# Fitting a nanobody to an Arsenophonus transcriptional regulator

This site on a helix-turn-helix transcriptional regulator from Arsenophonus posed a mixed chemical problem. Its helices presented nonpolar side chains beside charged ones, while a short strand and nearby loops offered backbone groups for hydrogen bonding. All structures here were modeled, and the effects on binding are estimates that have not been tested experimentally.

Target sequence: MNFKNSNNEQYKVTNDLELMPKLSPRELQILKMHCAGFTRCDIALKLNISVRTVDTHLINATKKYELDTFSQLKSMFIFKFLNVNRGLN

Starting nanobody: QVQLVESGGALVQPGGSLRLSCAASGFTFGLIIMRWYRQAPGKEREWVAGILTSFGLTSYEDSVKGRFTISRDDARNTVYLQMNSLKPEDTAVYYCAALELSVFSPTERYLYWGQGTQVTVSS

Predicted structure:
């Protein structure tokens, strides 16, 4: 809670891992970067890892949710994010 | 700093239409959902609609489906709520909210609120 009485208060909301609880923090980070439009090469450079390692993380993340394709995992994440904490009630 | 400014609230008759605007500024790189919430007197704030801005994907609370439409203006960084077939039970203060998911932190999300704009539907 911000005590400065601002009309546009900023709140830190809880852990993103609750959206995708089966994923490691690194897997979730890579998934988020991909959803935000980073290429596999950009992700690899930013995280100082190889593109092959990025791909391995995406494959492993897809397997953890027992999905056939990364596109399915991405769609599932996007839907969960769109609807996260919408109720507040 | 992130700022959200709502406008467009008014007094309208039942069956009327109204468009709310939410001008957004100050976002950092990340995944952004823009949402509308409303709070009627004596009630808790409730979610109305949301849009994932980079994908244009929308969702709606059941009671407003088919009557309300959330949209964005790519050029103005502004989100709209078009409200048609308004009913007295739609009377509330409407709040714009933004949920930012940081791509550089695995654990952080930020929720920002506007000041609210009053919508009154009365005969």

Each mutant was built on and compared with the baseline, the best design up to that point. Residues belong to the nanobody unless labeled as the target's.

## Mutant 1

Substituting L to I at position 31, R to F at 109 and L to D at 111 greatly weakened predicted affinity. L31, in CDR1, had rested against target C35, A36, F77 and F81. In CDR3, R109 had formed a salt bridge with target D16, and L111 a backbone hydrogen bond with target Y11. No reliable complex emerged to show which change mattered.

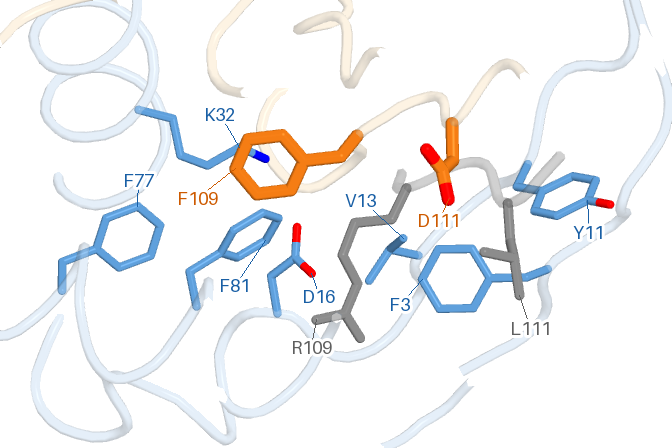
R to F at 109 and L to D at 111 (old side chains gray, new orange) near target Y11, V13 and D16 (blue). Dashes in these pictures mark polar contacts in a single prediction; the description keeps to bonds found in a majority of the models.

## Mutant 2

With G to I at position 50 and S to L at 59, predicted binding was severely impaired. Both CDR2 positions had bordered target L82. Larger side chains may have crowded it, but the mutant could not be placed with confidence.

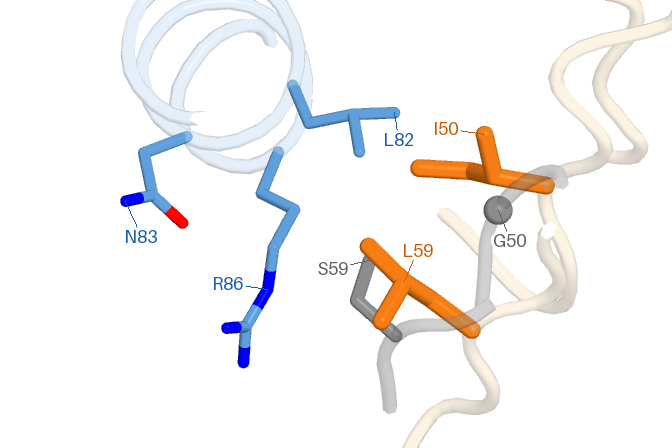
G to I at 50 and S to L at 59 near target L82, N83 and R86.

## Mutant 3

Applied to the baseline, L to A at position 111 was computed to be binding-neutral. Alanine only grazed target Y11 and lost the backbone hydrogen bond, suggesting that neither this bond nor leucine's bulk was essential.

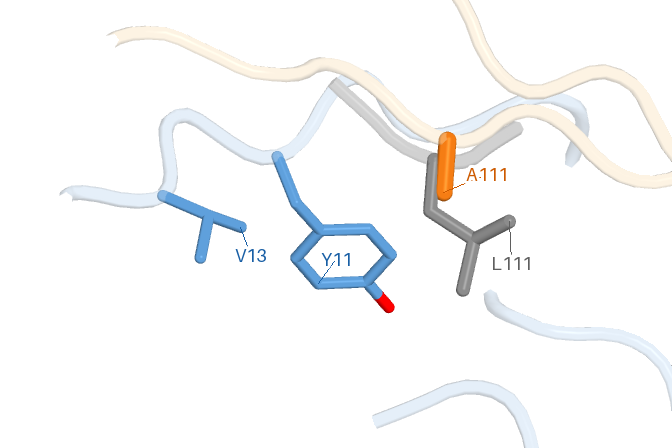
L to A at 111 beside target Y11 and V13.

## Mutant 4

Together, V to S at position 103, P to N at 106 and Y to V at 110 sharply lowered predicted affinity. V103 had contacted target K32, M33 and F38, P106 target P25, and Y110 target Q10 and K12. The polar replacements plausibly sacrificed nonpolar packing, though no dependable structure showed this.

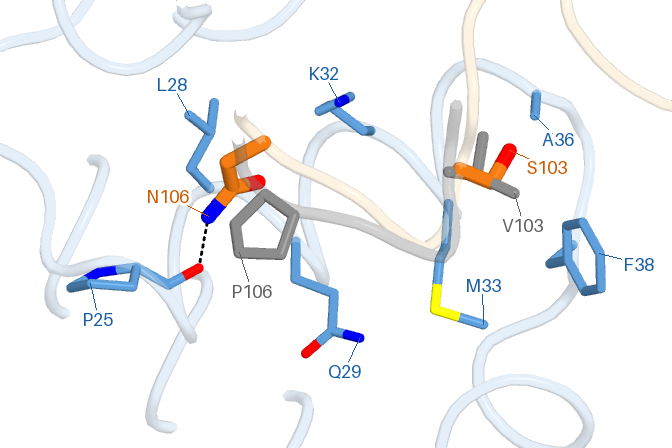
V to S at 103 and P to N at 106 near target P25, M33 and F38.

## Mutant 5

For S to Y at position 102, modeled binding was essentially unchanged. This CDR3 residue hydrogen-bonded to target K32 through its backbone, which tyrosine also supplied.

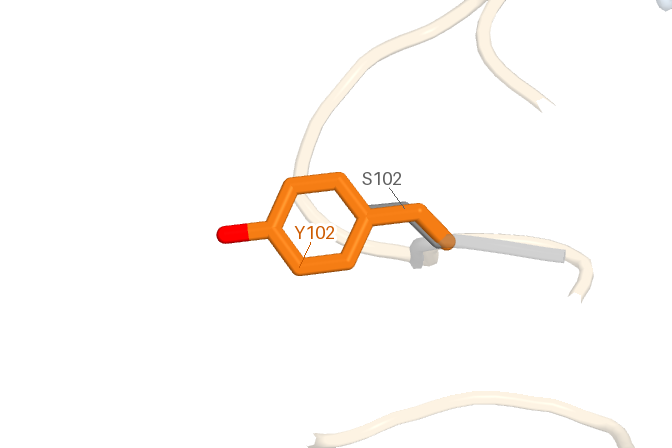
S to Y at 102, with no target residue near enough to draw.

## Mutant 6

Combining L to I at position 101, Y to I at 110 and Y to V at 112 was predicted to be roughly neutral. I101 lost target F77 but kept target D16, K32 and F81. The tyrosines' packing against target Q10 faded, as did the salt bridge from E108 to target K12. New contacts, including a hydrogen bond from R109 to target N85, may have compensated.

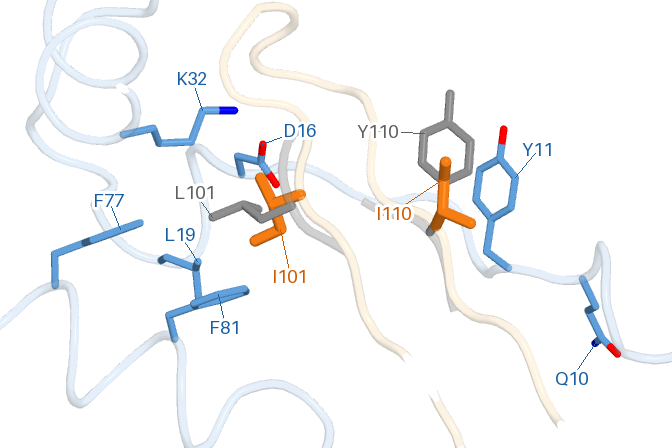
L to I at 101 and Y to I at 110 near target Q10, K32 and F81.

## Mutant 7

Substituting L to Y at position 52, S to W at 105 and L to Y at 111 left predicted affinity about as it was. Y52 still lay against target I78 and F81 and added a hydrogen bond to the target's C35 backbone. Positions 105 and 111 lost their bonds to target K32 and Y11, so gains and losses perhaps canceled.

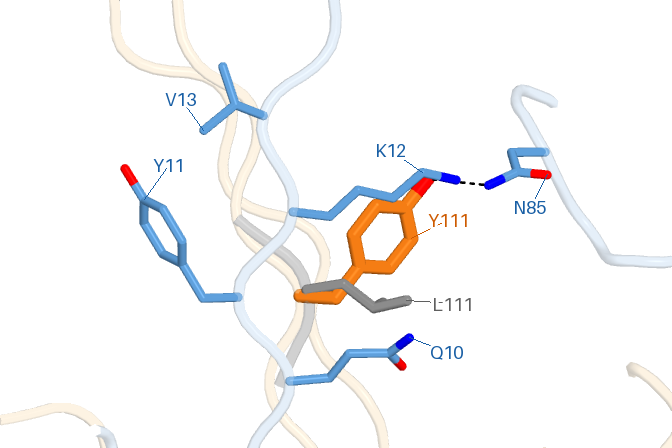
L to Y at 111 near target Q10, Y11 and N85.

## Mutant 8

With L to N at position 52, S to D at 59 and L to N at 111, computed binding was heavily impaired. L52 and S59 had covered target I78, F81 and L82, and L111 had paired with target Y11. No credible complex formed, possibly because burying an amide and a charge against that nonpolar helix was costly.

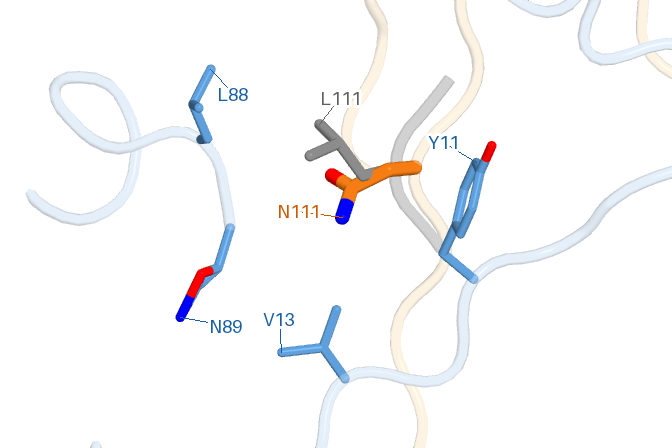
L to N at 111 near target Y11, V13 and L88.

## Mutant 9

Applied to the baseline, L to V at position 31 and Y to L at 112 strongly disfavored predicted binding. The nanobody's placement became uncertain. Since mutant 6 had tolerated losing Y112 and its contact with target Q10, the likelier cause was the shorter valine fitting poorly among target C35, A36, F77 and F81.

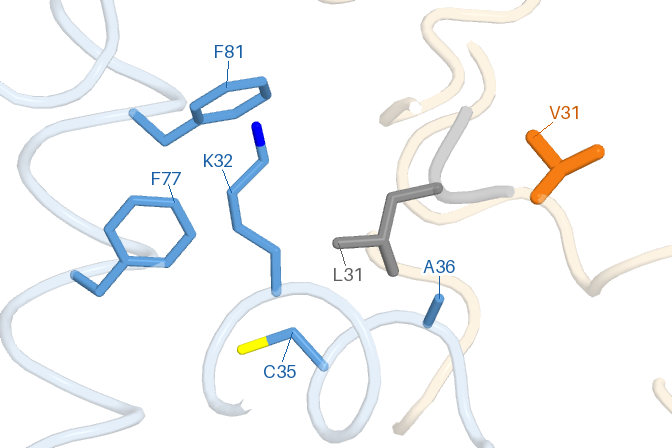
L to V at 31 among target C35, A36, F77 and F81.

## Mutant 10

Changing Y to F at position 110 left expected affinity much the same. Without its hydroxyl, the ring gave up target Q10 and K12 and merely brushed target F3 and Y11, implying that the original packing contributed little.

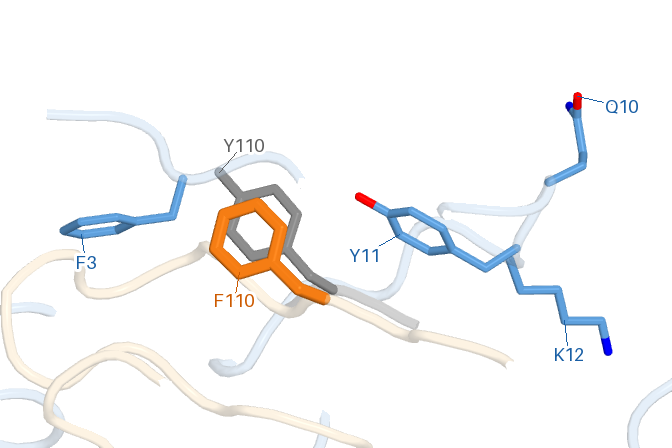
Y to F at 110 near target F3, Q10, Y11 and K12.

## Mutant 11

For E to L at position 108, predicted binding was improved. Glutamate had formed a salt bridge with target K12. Leucine instead settled against target L19 and F81 and paired its backbone with that of target T14. Burying nonpolar surface probably repaid more than an ion pair competing with water. This mutant replaced the starting design as the baseline.

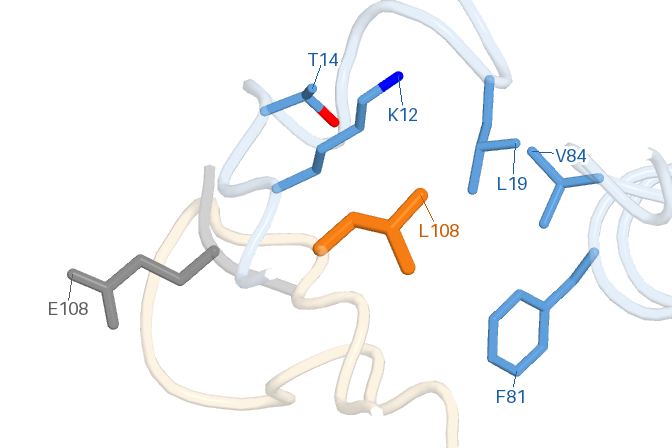
E to L at 108 near target K12, T14, L19 and F81.

## Mutant 12

On this baseline, F to W at position 55 with L to F at 108 was binding-neutral in the model. W55, in CDR2, kept its packing and added a hydrogen bond to the target's C35 backbone. F108 bonded to target D16 instead of T14 and lost target L19 and F81, which may have offset any gain.

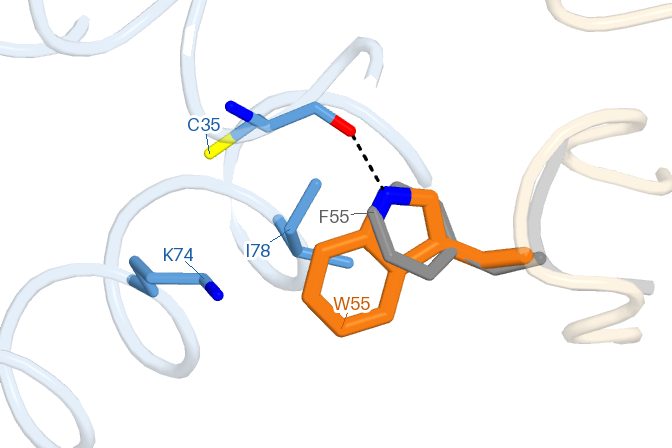
F to W at 55 beside target C35, K74 and I78.

## Mutant 13

Substituting S to L at position 54 and F to Y at 55 improved predicted affinity. Serine had made no lasting contact, whereas L54 reached target A36. Y55 stayed against target I78 and hydrogen-bonded to the target's C35 backbone, presumably through its hydroxyl. Either could have helped, and both entered the baseline.

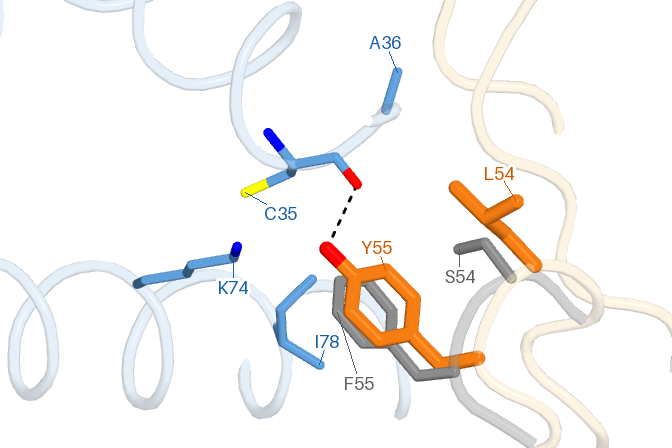
S to L at 54 and F to Y at 55 near target C35, A36 and I78.

## Mutant 14

With F to R at position 104 and L to E at 108, modeled binding was impaired. Arginine abandoned the ring's contacts with target F38 and K46. Glutamate recovered the salt bridge with target K12 but lost target T14 and L19. Both traded nonpolar packing for charge, a plausible cause that agreed with mutant 11.

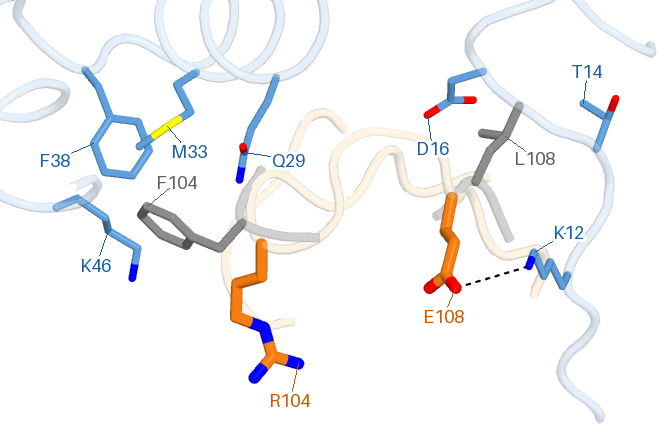
F to R at 104 and L to E at 108 near target K12, T14, F38 and K46.

## Mutant 15

Applied together, R to M at position 35, L to K at 54 and S to Y at 102 strongly disfavored computed binding. M35 touched target N85 but lacked arginine's hydrogen bonds to the backbone of target L82 and V84, and framework Y37 lost its hold on target R86. K54 and Y102 preserved the earlier contacts, making the broken network the likeliest cause.

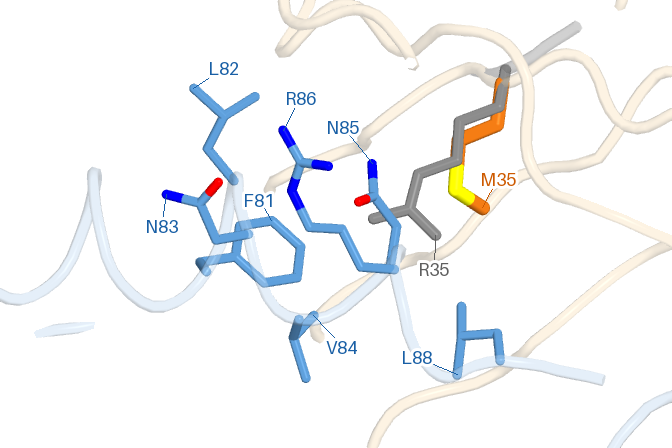
R to M at 35 near target L82, V84, N85 and R86.

## Mutant 16

Substituting I to L at position 33, E to R at 100 and R to G at 109 raised predicted affinity. L33 kept target F81 and L82, and neither residue at 100 made a steady contact. R109 had by now only skimmed the target, whereas glycine paired with the target's V13 backbone. Its flexibility may have eased that pairing, though its effect was not isolated. All three joined the baseline.

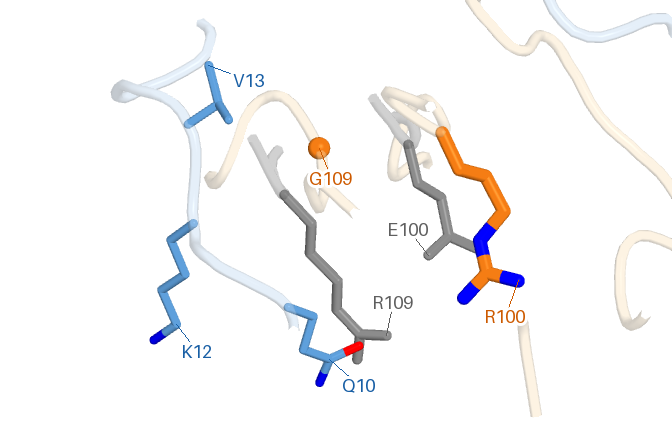
R to G at 109 and E to R at 100, with target Q10, K12 and V13.

## Mutant 17

For L to G at position 99, predicted binding was about the same. Packing against target V13 and F81 vanished, along with the backbone bonds of L108 and G109. L52 and S59 gained target I78 and L82, but the contacts did not clearly explain this tolerance. The baseline kept leucine.

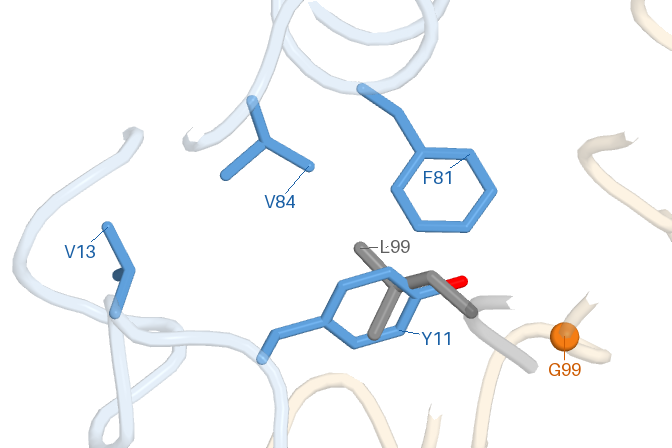
L to G at 99 near target Y11, V13 and F81.

## What the predictions favor

Mutant 16 was the best design overall, with far better predicted binding than the start. It carried the new residues L33, L54, Y55, R100, L108 and G109.

Final sequence: QVQLVESGGALVQPGGSLRLSCAASGFTFGLILMRWYRQAPGKEREWVAGILTLYGLTSYEDSVKGRFTISRDDARNTVYLQMNSLKPEDTAVYYCAALRLSVFSPTLGYLYWGQGTQVTVSS

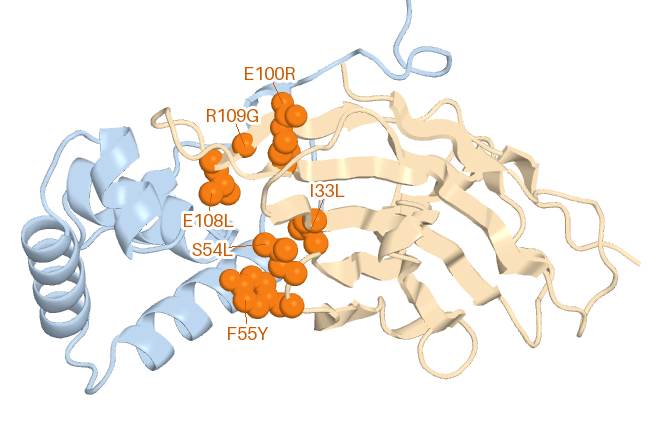
The final complex, with the target pale blue, the nanobody pale orange and substituted side chains as orange spheres.

The predictions favor aliphatic side chains around target F81, supplied by L31, L33, L52, L101 and L108. The evidence is clearest for leucine at 108, the only substitution that helped by itself. Nonpolar V103 and F104 cover target M33 and F38.

Around this core, the models favor hydrogen bonds to the target's backbone: R35 and Y37 along target L82 to R86, Y55 at target C35, and L108 and G109 at target T14 and V13. Positions 99, 102, 110 and 111 each tolerated a single substitution.

The changes to avoid are inferred from combined substitutions and so are less certain: beta-branched residues at 31, added bulk at 50 and 59, loss of arginine at 35, and polar or charged replacements at 52, 103 and 104, which face nonpolar target surface.